Biochemist: The target is the protein SprT from Gammaproteobacteria, or possibly one domain of it, and the binder is a nanobody.

Target sequence: MNTLIQPINTEQQAEVRQETQRYIALAGELLDREFAPIEVKFDLSGTTAGMFKFDGERSLIRYNPWIFAKYYEENLHDTVPHEVAHYIVHSIKGNRRLKPHGREWQSLMQAFGANPSATFKLDLEGIPQRKQRTHDYHCGCRSHEVSTTRHHRMQRGATYLCRYCNGPLKYRGEQGASEVG

Starting nanobody: QVQLQESGGGTVQPGGSLKLSCSAAPELDLSSYAAGWFRQAPGQEREFVAGIEPLLGLAYYADSVKGRFTISRDNAMNAVYLQMNSVKAEDTAVYYCAASKNILGLRNPERILYWGQGTQVTVSS

Here is the predicted structure of the unmutated complex.
Amino acid sequence: MNTLIQPINTEQQAEVRQETQRYIALAGELLDREFAPIEVKFDLSGTTAGMFKFDGERSLIRYNPWIFAKYYEENLHDTVPHEVAHYIVHSIKGNRRLKPHGREWQSLMQAFGANPSATFKLDLEGIPQRKQRTHDYHCGCRSHEVSTTRHHRMQRGATYLCRYCNGPLKYRGEQGASEVG
Amino acid sequence: QVQLQESGGGTVQPGGSLKLSCSAAPELDLSSYAAGWFRQAPGQEREFVAGIEPLLGLAYYADSVKGRFTISRDNAMNAVYLQMNSVKAEDTAVYYCAASKNILGLRNPERILYWGQGTQVTVSS
């Protein structure tokens, strides 16, 4: 459960939709062409901030509302034009085997006044994602958090020793997956 | 100083073909500009013919030449070309190479940053 970061609210979602449309309109002006408005959803989770999709008939942009909540201004100014640039290149070039962040995409990002880097380093603390469960063991001197894989080996008879006291690890309980924060 | 230099003008028969070239001085990198062609017939205003924009390399044409003329750019040669096919008498004009910041500026003669000197194209039997 993510109790530290809430997803962007309705007002923020409206601003992200508006900014998406603003970049589409800007591309239209720059290229003297009309581009249709695009459907926007806030249904991404995990480590990806945004995604452009085309399913053969419809174009769609999906945003991660938790990543936007944590890094609102950065995503508004970088992720939004990033996905719009994919939409614009796709609208003009179609499904040709272009590099996703090739010359066409980079030219649009620069014209948008946005960062053309494909790499975006994020601290994902507090963002909902699946966590590996850990299992609590104790050796007599300290606690050990043991992966589920190693825990199952121990339940089947494997013995692990503490590196510090050489005592065998004994099971105390399960630590559920949790958000960092 | 001359920044854009046209060549390739001349006389051509109706239905024929002609290729115009425009070379930019080394200090003017055409790949960073919208570049294209205007034309002016006697007694007429200078009108947009064709342009190519710098972001995606998209080509744009006046309705009167669409399907007959093709614009292209060679960034290595710092040049833009106009291939004129199926020419008509109404294509007779002085053709000017032009460059502007973007395609919208290219469609507006007042926004043109660089003009060539012009080359005459005459379509006659």
């Amino acid at each position: 459960m993510n109790t530290l970061i809430q997803p962007i609210n309705t007002e923020q979602q409206a601003e992200v939709r508006q900014e998406t449309q603003r970049y589409i309109a800007l591309a239209g002006e720059l290229l003297d062409r009309e581009f249709a408005p695009i459907e926007v959803k806030f249904d991404l989770s995990g480590t990806t901030a945004g995604m452009f999709k085309f399913d053969g008939e419809r174009s769609l942009i999906r945003y991660n509302p938790w990543i936007f909540a944590k890094y609102y201004e950065e995503n508004l100014h970088d992720t939004v034009p990033h996905e719009v640039a994919h939409y614009i290149v796709h609208s003009i070039k179609g499904n040709r085997r272009l590099k996703p962040h090739g010359r066409e995409w980079q030219s649009l990002m620069q014209a948008f006044g946005a960062n053309p880097s494909a790499t975006f380093k994020l601290d994902l603390e507090g963002i909902p994602q699946r966590k590996q469960r850990t299992h609590d063991y104790h050796c007599g001197c300290r606690s050990h958090e043991v992966s589920t894989t190693r825990h199952h080996r121990m339940q089947r008879g494997a013995t692990y020793l503490c590196r510090y006291c050489n005592g065998p690890l004994k099971y105390r309980g399960e630590q559920g997956a949790s958000e960092v924060g | 100083q001359v920044q854009l230099q046209e060549s390739g003008g001349g006389t051509v028969q109706p239905g024929g073909s002609l290729k115009l070239s425009c070379s930019a001085a080394p200090e003017l990198d055409l790949s960073s500009y919208a570049a294209g062609w205007f034309r002016q017939a006697p007694g007429q205003e200078r009108e947009f013919v064709a342009g190519i924009e710098p972001l995606l390399g998209l080509a744009y044409y006046a309705d009167s030449v669409k399907g007959r003329f093709t614009i292209s750019r060679d960034n290595a040669m710092n040049a833009v070309y106009l291939q004129m096919n199926s020419v008509k008498a109404e294509d007779t004009a002085v053709y000017y190479c032009a460059a502007s910041k973007n395609i919208l500026g290219l469609r507006n003669p007042e926004r043109i940053l660089y003009w060539g000197q012009g080359t005459q194209v005459t379509v006659s039997s």

Where does it sit?

Structural biologist: On a largely hydrophobic patch of helices beside a charged loop. All structures and outcomes here are computed, not measured, and nanobody numbering simply follows the chain. From CDR2, Glu53, Leu55, Leu56 and Leu58 cover the target's Leu30, Leu31 and Ile92, while Tyr60 hydrogen-bonds to the Leu31 backbone. From CDR3, Ile103 meets Leu31, and Leu104 and Arg107 meet the target's Asp32.

Biochemist: Each variant builds on the best design so far, the parent. Does L55Q leave the target bound more firmly?

Structural biologist: No, far less firmly, by prediction. Leu55 rests against the target's Leu30 and Ala111, with its backbone hydrogen-bonded to Ser107. With glutamine, no reliable pose emerges. A polar amide probably suits those nonpolar neighbours poorly.

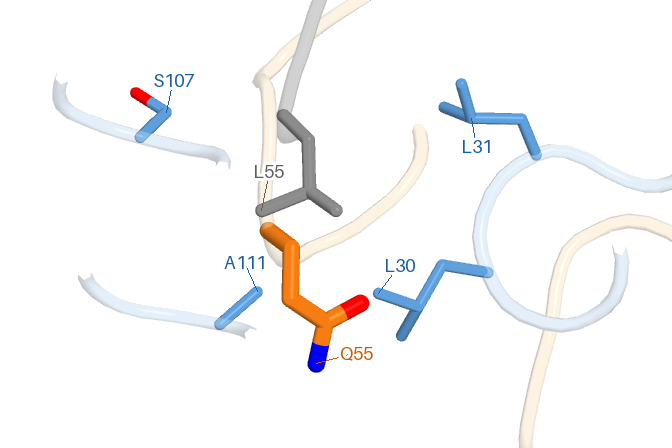
L55Q beside target Leu30, Leu31, Ser107 and Ala111, with the old side chain gray, the new one orange and target residues blue. Dashes in these pictures mark polar contacts in a single prediction; the discussion ignores those that don't recur across predictions.

Biochemist: How would you classify the effect of L55I/L58R/Y60T on binding?

Structural biologist: Greatly decreased, in the model, with no dependable placement. Arginine puts a charge where Leu58 touches the target's Leu31 and Ile92, and threonine is probably too short for Tyr60's hydrogen bond. With three changes together, none can be singled out.

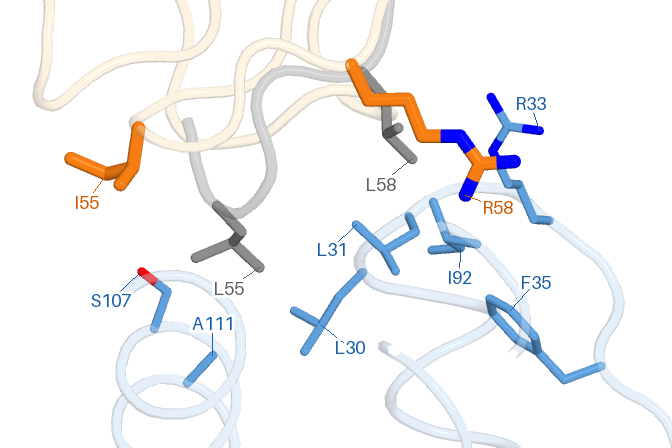
L55I and L58R laid onto the parent's pose, near target Leu30, Leu31, Arg33 and Ile92.

Biochemist: Does the L56F variant hold on more tightly?

Structural biologist: Yes, it is predicted to. Phe56 keeps leucine's contacts with the target's Leu31, Ile92 and Glu104 and adds Val89. Nearby, Leu55 trades its hydrogen bond to Ser107 for packing. The larger ring seems to fill the hydrophobic space better, and this variant becomes the parent.

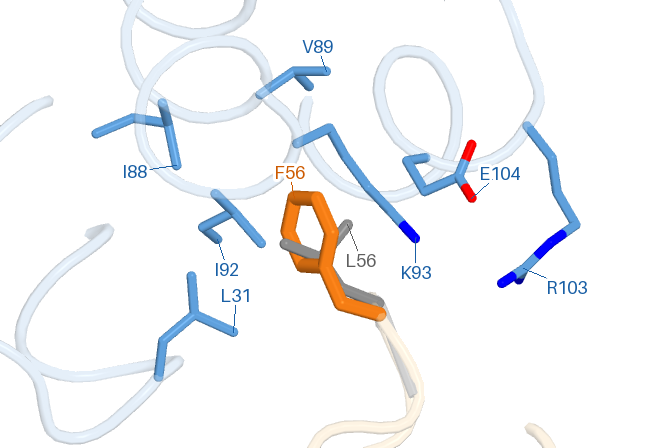
L56F among target Leu31, Val89, Ile92 and Glu104.

Biochemist: Does N102F make a better or a worse binder?

Structural biologist: A worse one, as computed. Asn102 in CDR3 lies against the target's Leu30, and the variant has no trustworthy pose. Phenylalanine might seem a natural partner for leucine, but there may be too little room for a ring.

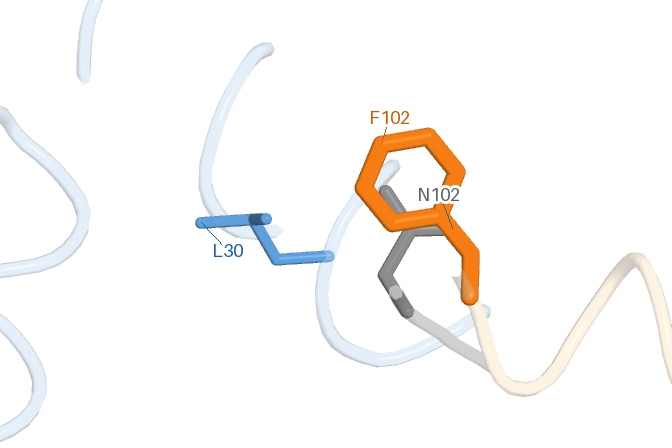
N102F next to target Leu30.

Biochemist: Is the target bound more firmly with I103V?

Structural biologist: No, less firmly, the prediction says. Ile103 touches the target's Leu31 and Asp32, while valine, one carbon shorter, reaches only Asp32. Losing that hydrophobic contact is the likely cost.

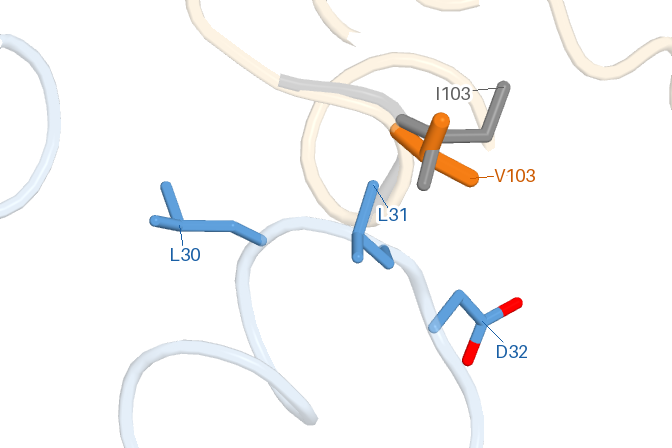
I103V with target Leu30, Leu31 and Asp32.

Biochemist: Does L55I alone increase binding, decrease it or leave it unchanged?

Structural biologist: Predicted binding increases, so it joins Phe56 in the parent. Leu55 touches the target's Leu30, Leu31, Ser107 and Ala111. Isoleucine keeps only Ser107, but its backbone hydrogen-bonds to the target's Arg103. Phe56 also gains Ile88, and Leu58 gains Arg33. Perhaps the branched, still nonpolar side chain reseats CDR2. The earlier triple variant's loss may therefore owe more to its other changes, though it had a different parent.

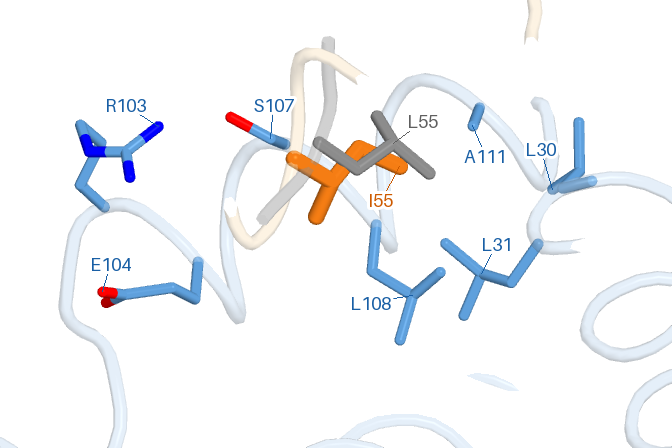
L55I near target Leu30, Leu31, Arg103, Ser107 and Ala111.

Biochemist: Does E53P/Y60F/R107S tighten the grip?

Structural biologist: Seemingly not; the modelled grip loosens sharply and no convincing pose remains. Phenylalanine lacks the hydroxyl that bonds to the target's Leu31 backbone, serine cannot form Arg107's salt bridge with Asp32, and proline may distort CDR2 where Glu53 meets Leu31. Any of these could contribute.

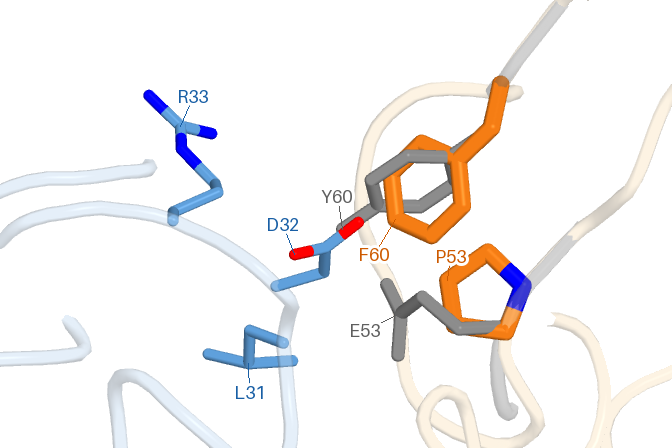
Y60F and E53P laid onto the parent's pose, beside target Leu31, Asp32 and Arg33.

Biochemist: Is the binder better or worse with L58Y?

Structural biologist: Much worse, by prediction. Leu58 touches the target's Arg33 and Ile92, and tyrosine keeps just Ile92. Meanwhile Ile55 gains Leu108 and Asn102 gains Leu30, so the contacts hardly explain so large a drop. The bulky ring may simply fit badly.

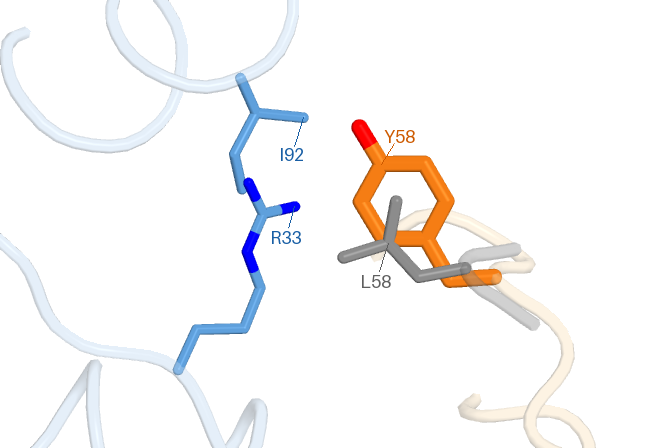
L58Y with target Arg33 and Ile92.

Biochemist: Does E53L/F56H/L104K leave the target more firmly held?

Structural biologist: No, the model has it held far less firmly and cannot settle on a pose. Histidine brings polarity into Phe56's niche among the target's Leu31, Ile88, Val89 and Ile92, which makes it a suspect. But Glu53's contact with Leu31 and Leu104's with Glu29 and Asp32 are at stake too, so the cause stays open.

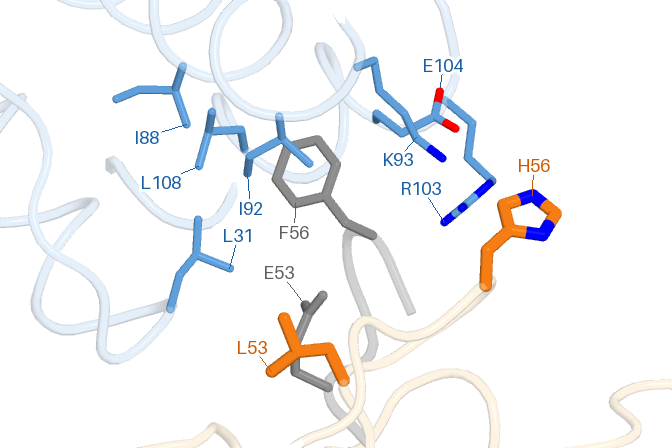
F56H and E53L laid onto the parent's pose, near target Leu31, Ile88, Ile92 and Glu104.

Biochemist: How would you classify I103M/L104R/L113D?

Structural biologist: Computed binding is greatly increased, and all three changes pass into the parent. Met103 keeps isoleucine's packing on the target's Leu31 and Asp32 and adds backbone-to-backbone hydrogen bonds with Glu29 and Leu30. Leu104 only leans on Glu29 and Asp32, whereas Arg104 forms salt bridges with both and with Glu34. It also hydrogen-bonds to the backbones of Gly28 and Arg33, and pairs its own backbone with that of Glu29.

A long, positive side chain plausibly suits this acidic stretch. Elsewhere, Ile55 picks up Leu30 and Leu108, Asn102 picks up Glu29, and Leu58 lets go of Arg33. Binder position 113 has no lasting contact before or after. This variant alone cannot apportion the credit.

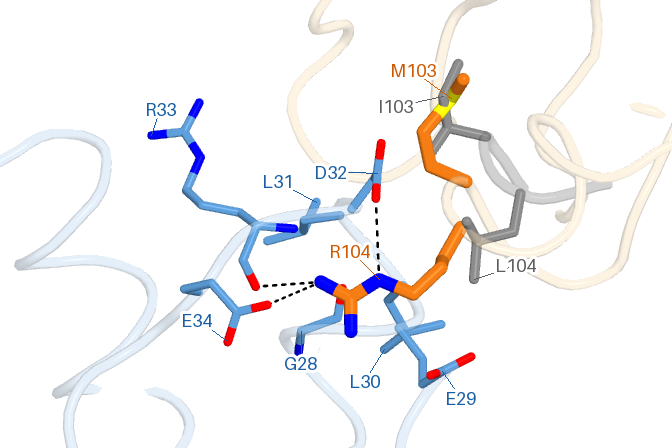
L104R and I103M along the target stretch from Gly28 to Glu34.

Biochemist: Does the F56Y/N102Y/R111Y variant hold on more tightly?

Structural biologist: Apparently not; its predicted hold is far looser, with no credible pose. Tyr56 adds a hydroxyl to a mostly nonpolar niche. Tyr102 again puts a ring where asparagine sits, now against the target's Glu29 and Leu30. Tyr111 gives up the salt bridge from the binder's Arg111 to Glu29. Their separate effects are unknown.

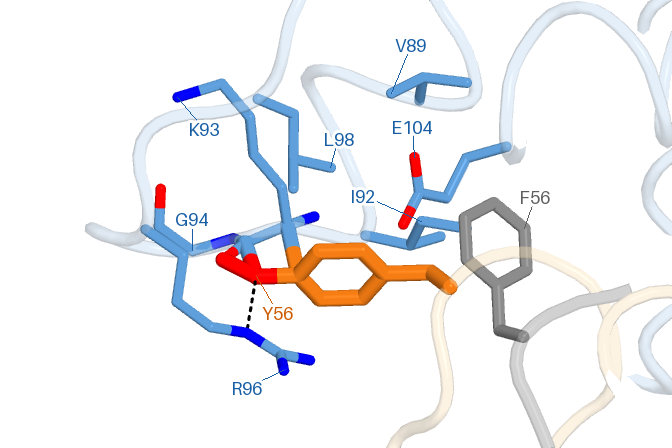
F56Y near target Val89, Ile92, Lys93 and Glu104.

Biochemist: Better or worse with K101Y/M103I/R104L?

Structural biologist: Far worse in the prediction, which yields no secure placement. Lys101 only grazes the target's Leu30, but the other two changes restore the starting residues where Met103 and Arg104 bond to the acidic stretch. Leucine cannot make salt bridges, so disruption of that network is a reasonable guess, though Tyr101 may matter too.

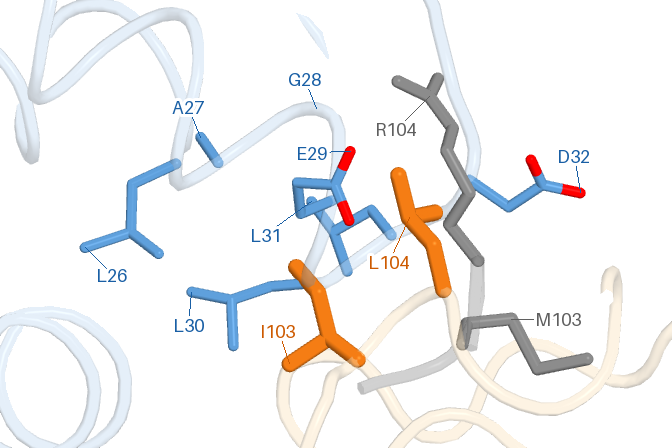
R104L and M103I laid onto the parent's pose, beside target Glu29, Leu30, Leu31 and Asp32.

Biochemist: Does Y60F on its own bind the target more firmly?

Structural biologist: No, less firmly, as modelled. Without the hydroxyl, the hydrogen bond to the target's Leu31 backbone disappears, and the ring merely brushes Leu31 and Asp32. Arg107 gains some packing on Asp32, apparently too little to compensate.

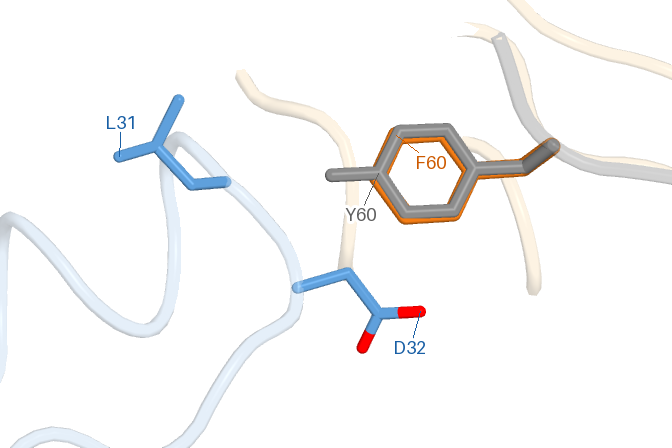
Y60F beside target Leu31 and Asp32.

Biochemist: And M103I alone: is binding increased, decreased or unchanged?

Structural biologist: Sharply decreased, by computation. Isoleucine still packs on the target's Leu31 and Asp32, but the backbone bonds to Glu29 and Leu30 vanish. So do Arg104's backbone bond to Glu29, Asn102's contact with Glu29 and Ile55's with Leu30. This isolates Met103 as important in this parent. Isoleucine and valine both branch next to the backbone, and unbranched methionine may let CDR3 lie closer to the target.

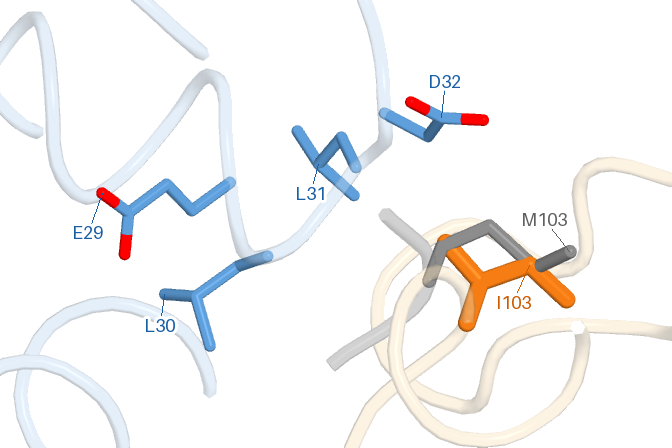
M103I with target Glu29, Leu30, Leu31 and Asp32.

Biochemist: Does F56I give a tighter hold?

Structural biologist: Seemingly not; the predicted hold slackens a great deal. Phe56 spans the target's Leu31, Val89, Ile92, Lys93 and Glu104, and isoleucine retains only Ile92 and Glu104. Being hydrophobic appears insufficient without the ring's reach.

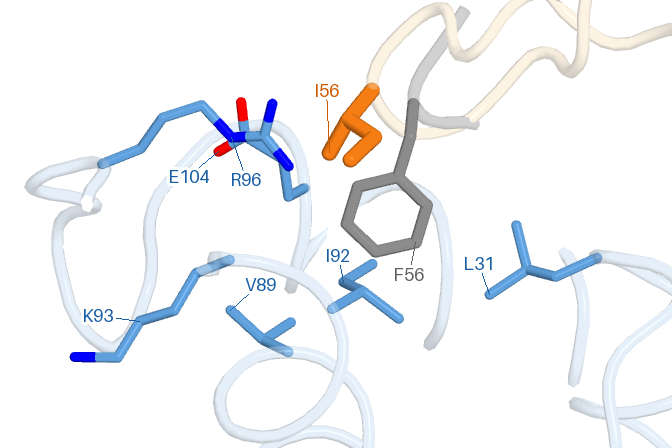
F56I among target Leu31, Val89, Ile92, Lys93 and Glu104.

Biochemist: Does F56L make a better or a worse binder?

Structural biologist: A much worse one, in the model. Leucine keeps the target's Leu31, Ile92 and Glu104 but loses Val89 and Lys93, while Ile55 gains Ala111. This mirrors the earlier gain from L56F and again suggests that the niche needs filling.

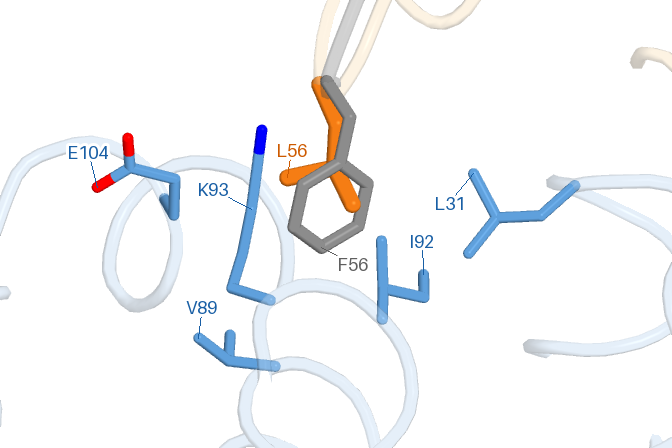
F56L among target Leu31, Val89, Ile92, Lys93 and Glu104.

Biochemist: Which design is best overall?

Structural biologist: The one carrying L55I/L56F/I103M/L104R/L113D. It is predicted to bind far better than the starting nanobody, with a confidently modelled interface.

Final sequence: QVQLQESGGGTVQPGGSLKLSCSAAPELDLSSYAAGWFRQAPGQEREFVAGIEPIFGLAYYADSVKGRFTISRDNAMNAVYLQMNSVKAEDTAVYYCAASKNMRGLRNPERIDYWGQGTQVTVSS

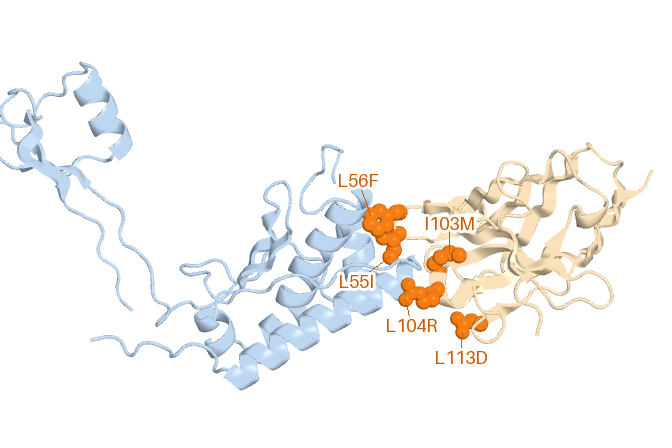
The whole final complex, with the target pale blue, the binder pale orange and the side chains that differ from the start as orange spheres.

Biochemist: So what does this target want from a binder?

Structural biologist: The predictions favor a closely fitted hydrophobic CDR2 and a positively charged CDR3 that pairs with the target's backbone. In CDR2, they favor phenylalanine at 56, filling the space by the target's Leu31, Val89 and Ile92, with isoleucine at 55 and leucine at 58 beside it. Tyr60 supplies a hydroxyl for the Leu31 backbone.

In CDR3, they favor methionine at 103, whose backbone bonds to the target's Glu29 and Leu30. Arg104, Arg107 and Arg111 complement the acidic Glu29, Asp32 and Glu34, although none is tested by a single change. Nor is Asp113, which has no steady contact.

The changes to avoid, by the same predictions, are glutamine at 55, smaller aliphatic side chains at 56, bulky rings at 58 or 102, loss of the hydroxyl at 60, and isoleucine or valine at 103.